Interviewer: The target is a putative MarR family transcriptional regulator from Deinococcus: MTQNLTKPALPKVTLDLEDQLCFDLYAAARLITSAHRPFLLPLNLTYPQYVVMLTLWQHGPQTVTELGEYLHLDSGTLSPLLKRLETTGYVTRSKSALDERATIIELTPAGAALKERVTDVPSAVACQVGLKPEEKQKMQEQLRAMIARLSGDR

The starting minibinder is: SEDEKKFEELAKDAEELLSKLVEKYAGTDFTKEEILDILSKVIDEFYKEAKKRFEGKGLDEKIYEFNEFLDELTPYQVKEFEKKKNQ

Co-folded model of the target and the binder:
């Protein structure tokens, strides 16, 4: 068999499970999400709802489109999450005064107050993960670069 | 366990009721926003019932996973509503 030396070589990844970066990411995400369970269950929050709340606590009111950009979620996934948060009483949804096609998401007083109940959650989960500060920073940089590449950002 | 079986029945009932609501309202003048509102309220009641009946019975992990399932079920059912409304 002749080798095609002008063709770009694909990365060599075996079918062995330990060679599967994608499985490692899936397992890590599932386990890290699961580690939030004792803190989020009493608050009636799922992890995706929790990261919506994190965004609103940090940045204030956002359009659905802006939330989707922060969270890498499309409106088809995000709108039902936001409606559940509204029904639970943590956010409101309203039309933008500047653009009636834009939906603005804002914290309710209950949603704003909830921040104080989760102050220690990131540190508690980080303790279970056990990464040194330098390791965490490097991993975040690498994951953010991967996300940018997969979402079409450069 | 008997509690685990009853929990699984509750989860099946939630999925079936949402599907029935989609079928019912797809043939009406209900909008996407109106069906989303109804499904969200029904899901909230199922989640409350799951906590009421099963919290503290060794099923807290399943209750949490059920809340995650309900987050995924809603957008799926809204898409089904839109498909049926266009038929």
């Amino acid at each position: 068999m002749t080798q095609n030396l002008t063709k770009p070589a694909l990365p060599k990844v075996t079918l062995d499970l330990e060679d599967q970066l994608c499985f490692d990411l899936y397992a890590a995400a599932r386990l890290i999400t699961s580690a939030h369970r004792p803190f989020l269950l009493p608050l009636n929050l799922t992890y995706p709802q929790y990261v919506v709340m994190l965004t609103l606590w940090q940045h204030g009111p956002q359009t659905v489109t802006e939330l989707g950009e922060y969270l890498h979620l499309d409106s088809g996934t995000l709108s039902p999450l936001l409606k559940r948060l509204e029904t639970t009483g943590y956010v409101t949804r309203s039309k933008s005064a500047l653009d009636e096609r834009a939906t603005i998401i804002e914290l309710t007083p209950a949603g704003a107050a909830l921040k104080e109940r989760v102050t220690d959650v990131p540190s508690a989960v980080a303790c279970q993960v056990g990464l040194k500060p330098e390791e965490k920073q490097k991993m975040q940089e690498q994951l953010r670069a991967m996300i940018a590449r997969l979402s079409g950002d450069r | 366990s008997e509690d685990e079986k009853k929990f699984e029945e509750l989860a099946k009932d939630a999925e079936e009721l949402l599907s029935k609501l989609v079928e019912k309202y797809a043939g009406t003048d209900f909008t996407k926003e109106e069906i989303l509102d109804i499904l969200s309220k029904v899901i909230d009641e199922f989640y409350k019932e799951a906590k009421k009946r099963f919290e503290g019975k060794g099923l807290d992990e399943k209750i949490y996973e059920f809340n995650e399932f309900l987050d995924e079920l809603t957008p799926y059912q809204v898409k089904e509503f839109e498909k049926k409304k266009n038929q």

Designer: All structures and binding outcomes here are computed, not measured.

Interviewer: The first round mutates the binder with K41->D and P75->A. K41, in helix 2, grazes target T87, and P75, in helix 3, rests on target P80. What is the net effect?

Designer: A predicted loss, with no reliable pose. Alanine may cover P80 less well, but either mutation could be responsible. The start remains the working design.

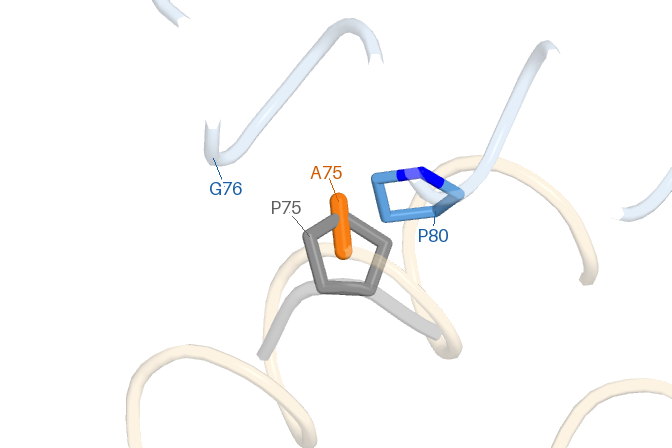
P75->A beside target G76 and P80, with the old side chain gray, the new one orange and target residues blue. Only one of the repeated predictions is pictured each time, with dashes for its possible hydrogen bonds; the text counts only contacts that most of the models share.

Interviewer: L36->F changes a helix 2 leucine lying against target P80 and K83. Which way does affinity shift?

Designer: Downward, in the prediction, and the binder finds no convincing placement. The ring may be too bulky there.

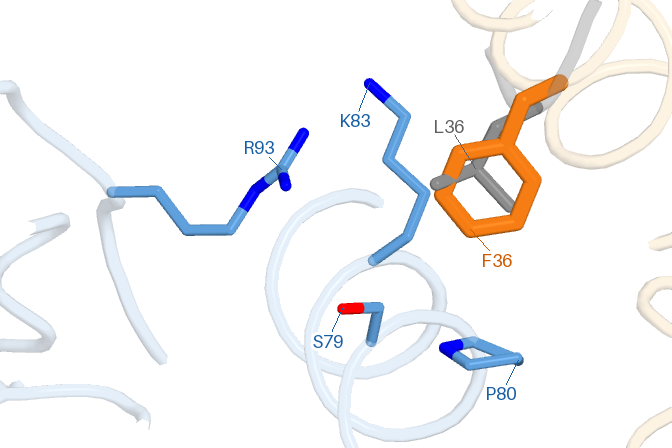
L36->F near target P80, K83 and R93.

Interviewer: Now L36->F comes with Y47->R and D60->N. Binder Y47 touches target N44, and D60 touches target L41. Is binding compromised?

Designer: Yes, severely, as modelled, and the pose is uncertain. The drop exceeds that of L36->F alone, so one or both additions probably hurt too.

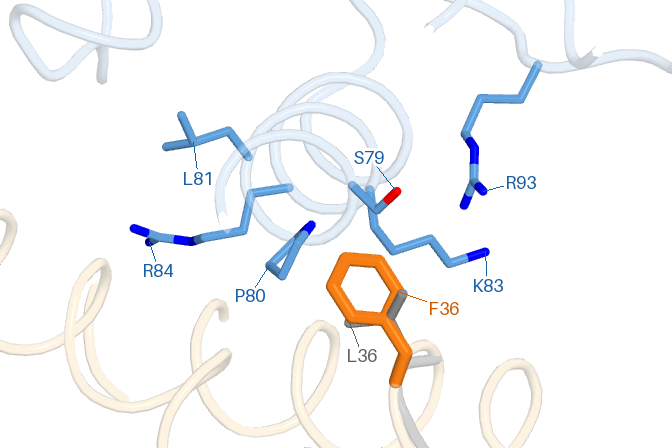
L36->F laid onto the earlier pose, near target P80, K83 and R84.

Interviewer: Does L36->F gain affinity alongside I63->V and P75->W? I63 leans on target L41, and P75 on target P80.

Designer: No, predicted affinity falls sharply, without a trustworthy pose. Two large rings might crowd P80, while valine may fall short of L41.

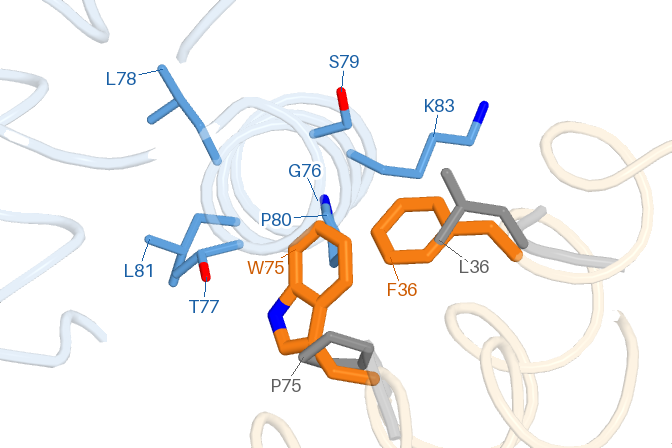
P75->W and L36->F laid onto the earlier pose, around target P80 and K83.

Interviewer: What is the net effect of Y47->W, at the helix 2 contact with target N44?

Designer: Essentially none is predicted. Tryptophan only brushes target N44 and R84, so its extra bulk seems to add little. The tyrosine stays.

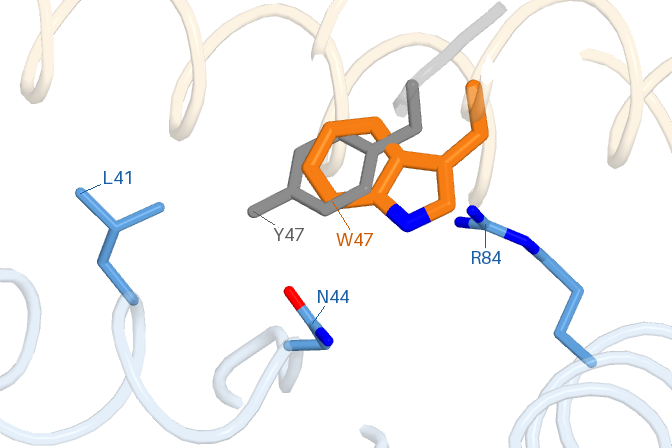
Y47->W near target L41, N44 and R84.

Interviewer: K41->T replaces the lysine that grazes target T87. Where does affinity go?

Designer: It likely drops, and no dependable pose emerges. So faint a contact doesn't explain that, though both replacements of this lysine remove a positive charge.

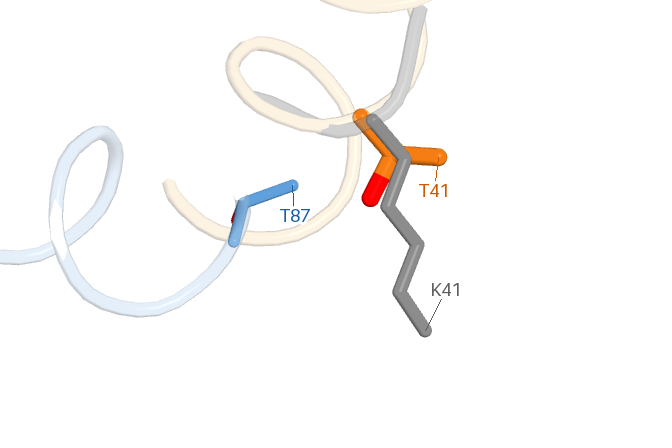
K41->T beside target T87.

Interviewer: T74->L changes a helix 3 threonine resting on target P80. Does that compromise binding?

Designer: No, it greatly strengthens predicted binding. Leucine reaches both P80 and target R84, probably burying more nonpolar surface against the proline ring and arginine stem. Elsewhere, binder S40 gains a hydrogen bond to target T87, and binder Y64 meets target T46. This becomes the working design.

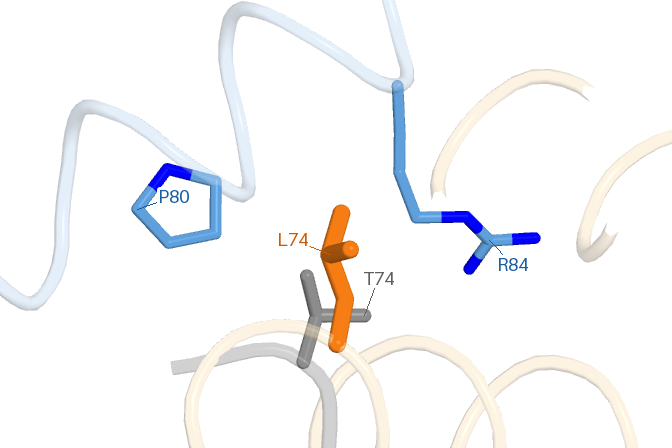
T74->L beside target P80 and R84.

Interviewer: Next come K51->I and Y64->M. K51 hydrogen-bonds to target N44. Y64 lies against target R37, L40, L41 and T46 and hydrogen-bonds to the backbone of target Y47. Does affinity improve?

Designer: No, it is expected to fall. Isoleucine makes no lasting contact, and methionine keeps R37, L41 and T46 but loses L40 and the backbone bond. The lost polar contacts may matter, though the mutations can't be separated.

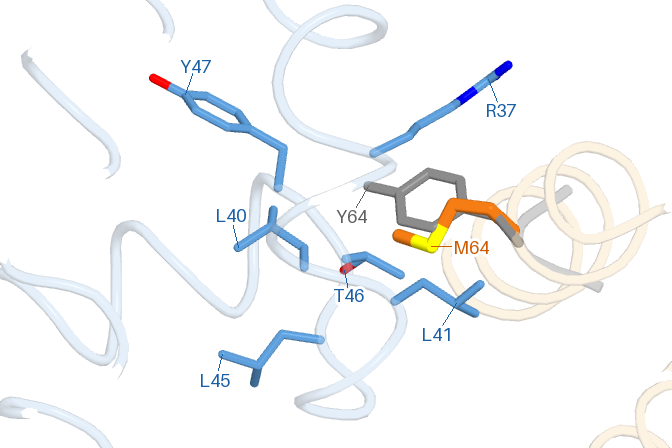
Y64->M among target R37, L40, L41, T46 and Y47.

Interviewer: What is the net effect of Y64->F, E65->I and L74->A? They alter that same tyrosine, a salt bridge to target R37, and the leucine on target P80 and R84.

Designer: A large computed loss, with no credible pose. Shrinking L74 is a natural suspect given its earlier benefit, but the other mutations may contribute.

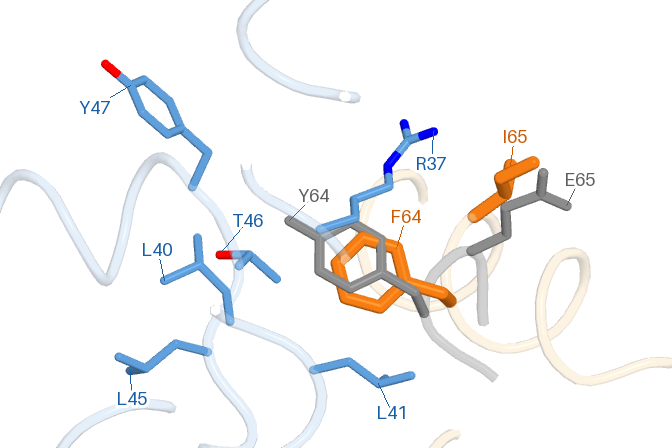
Y64->F and E65->I near target R37, L41 and T46.

Interviewer: Y64->I now comes with E68->G, replacing a glutamate that pairs with target R37. Which direction?

Designer: Downward, by prediction. Isoleucine keeps only target R37 and L41, glycine skims target T46, and binder E65 also loses its bridge to R37. Weaker charge pairing could be the cause, and glycine may loosen the helix.

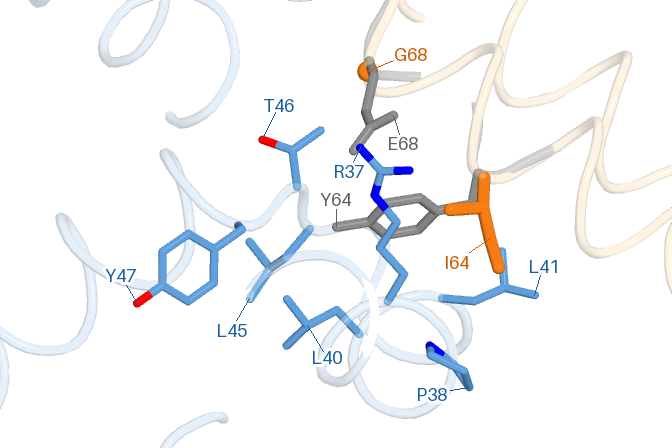
Y64->I and E68->G near target R37, L41 and T46.

Interviewer: Take S40->N, Y47->L and D60->Y. S40 hydrogen-bonds to target T87 and the K83 backbone, Y47 now hydrogen-bonds to target N44, and D60 touches target L41. Does binding suffer?

Designer: Yes, in the model. Asparagine keeps the T87 bond but loses the backbone one, leucine scarcely reaches N44, and tyrosine still touches L41. Binder I63 leaves L41, and binder E33 loses a bridge to target K83, suggesting a looser fit overall.

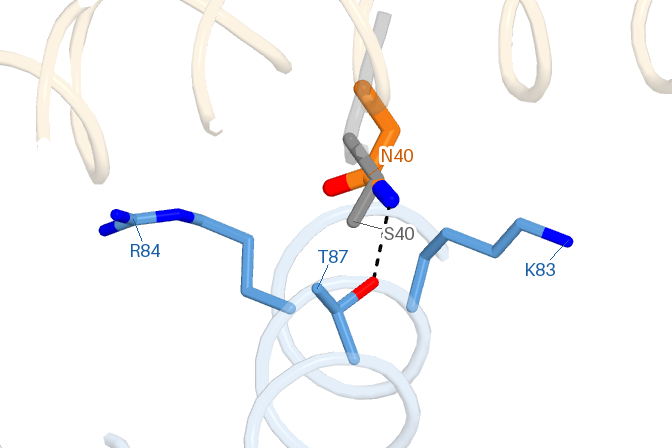
S40->N beside target K83, R84 and T87.

Interviewer: D37->A and K51->V replace a salt bridge to target K83 and the hydrogen bond to target N44. Is that a gain?

Designer: No, predicted affinity is much reduced. Alanine hardly touches K83, valine has no stable contact, and binder Y47 loses its bond to N44. Short nonpolar side chains probably leave these polar groups poorly partnered.

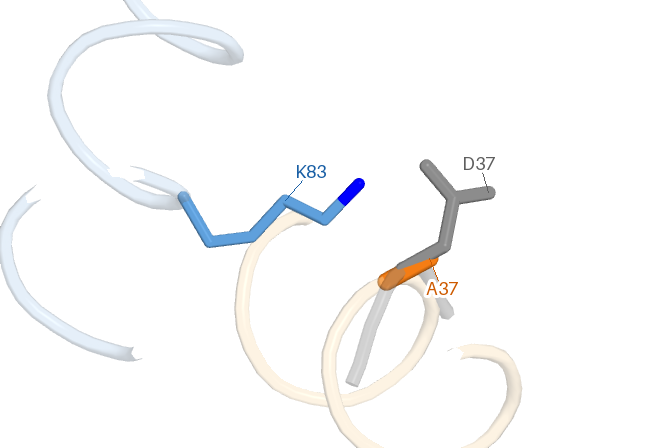
D37->A beside target K83.

Interviewer: Y47->F and Y76->F each remove a hydroxyl. Binder Y47 bonds to target N44, while Y76 has no persistent target contact. What is the net effect?

Designer: A predicted gain, and both enter the working design. F47 still lies against N44, so that hydrogen bond appears dispensable, and F76 stays off the interface. The contacts don't explain the improvement or show which mutation provides it.

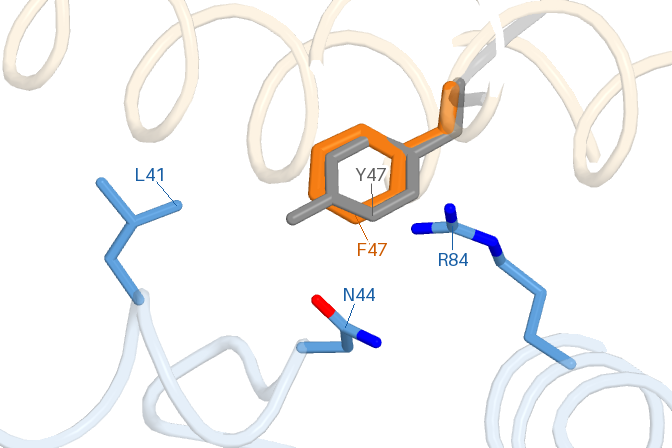
Y47->F near target L41, N44 and R84.

Interviewer: Consider I43->E and E61->Y. I43 rests against target R84, and E61 forms a salt bridge with target R37. Which way does affinity move?

Designer: It likely drops. E43 gains a bridge to R84, but Y61 merely leans on R37, and binder D71 loses contact with target L81. The new charge pair apparently doesn't repay what is lost.

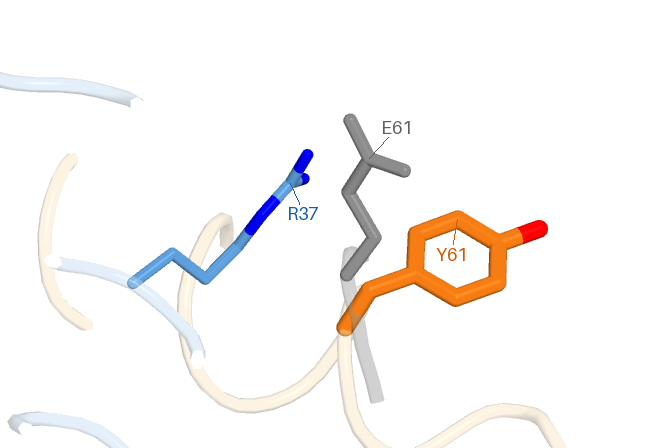
E61->Y beside target R37.

Interviewer: I43->F, K51->I and E61->A alter the contacts with target R84, N44 and R37, respectively. Is binding compromised?

Designer: Yes, heavily, according to the prediction. F43 and A61 only graze their partners. I51 settles on target L41 without the N44 bond, while binder I63 leaves L41. Nonpolar contact seems a poor substitute for the polar links.

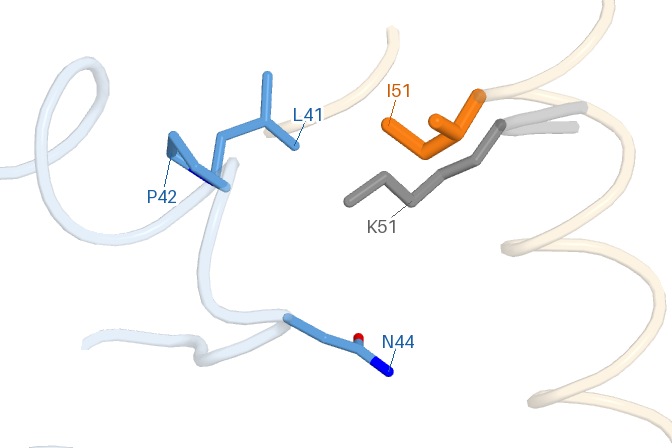
K51->I near target L41, P42 and N44.

Interviewer: Is E68->Y a gain of affinity? The glutamate pairs with target R37.

Designer: No, predicted affinity is about unchanged, so E68 stays. Tyrosine spreads over target T33, T46, Y47 and P48 and bonds to the Y47 backbone. However, binder Y64 loses that same bond, and both positions 65 and 68 lose their bridges to R37, so the changes plausibly cancel.

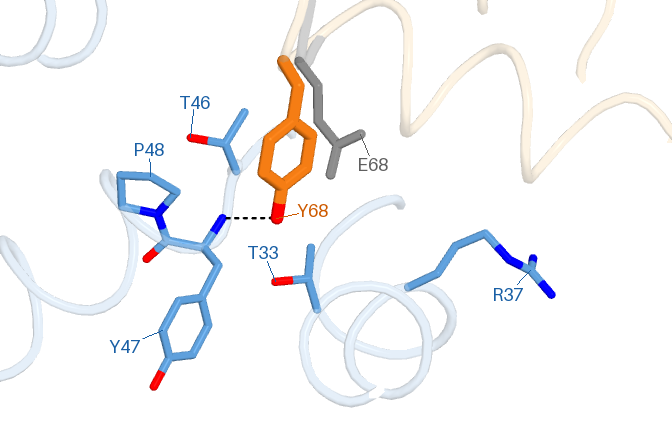
E68->Y among target T33, R37, T46, Y47 and P48.

Interviewer: What is the net effect of E45->K, E61->D and Y64->A? E45 has no regular target contact, and E61 pairs with target R37. Y64 touches target R37, L40 and L41 and bonds to the target's Y47 backbone.

Designer: A predicted gain, and all three are kept. K45 stays off the interface, D61 preserves the bridge, and A64 still touches R37 and L41, though binder E65 loses its bridge. Binder F47 and K51 now reach target L41, and E68 reaches target T46. Alanine may let the helices settle closer, but no mutation here is tested alone.

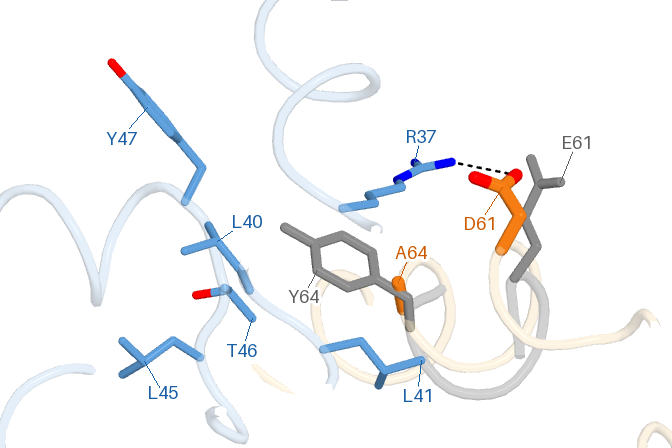
Y64->A and E61->D near target R37, L41 and T46.

Interviewer: Which design comes out best overall?

Designer: This one, carrying E45->K, Y47->F, E61->D, Y64->A, T74->L and Y76->F. It is predicted to bind far better than the start, with a confidently modelled interface: SEDEKKFEELAKDAEELLSKLVEKYAGTDFTKEEILDILSKVIDKFFKEAKKRFEGKGLDDKIAEFNEFLDELLPFQVKEFEKKKNQ

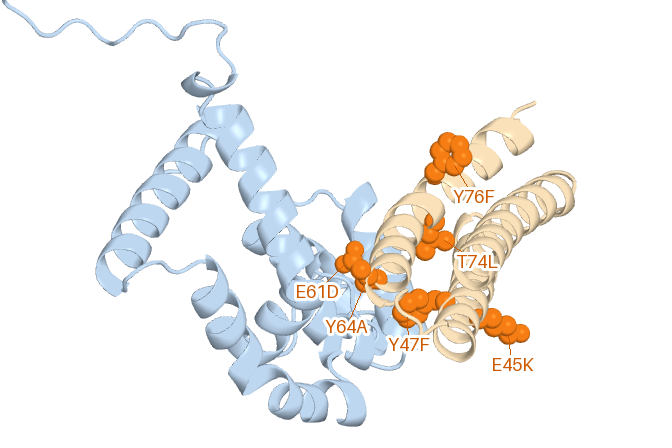
The final complex, with the target pale blue, the binder pale orange and side chains differing from the start as orange spheres.

Interviewer: What does this target want from a binder?

Designer: The predictions favor nonpolar cover for target P80 from binder L36, L74 and P75, with leucine at 74 the clearest single gain. Target L41 is surrounded by binder F47, K51, D60, I63 and A64. Position 47 accepts different aromatic rings, and 64 can be small, at least alongside the mutations that came with it.

Around these patches, they favor acidic partners for the target's basic residues: binder E33 and D37 for K83, E33 for R93, D61 and E68 for R37, and D71 for R84. Hydrogen bonds run from binder S40 to target T87, K51 to N44, N67 to R84, and D71 to T46 and Q49.

They disfavor phenylalanine at binder position 36 and threonine at 41. Less certainly, since these mutations only appear in combinations, they disfavor nonpolar replacements for K51, losing the acid at 37 or 61, and replacing I43 or P75.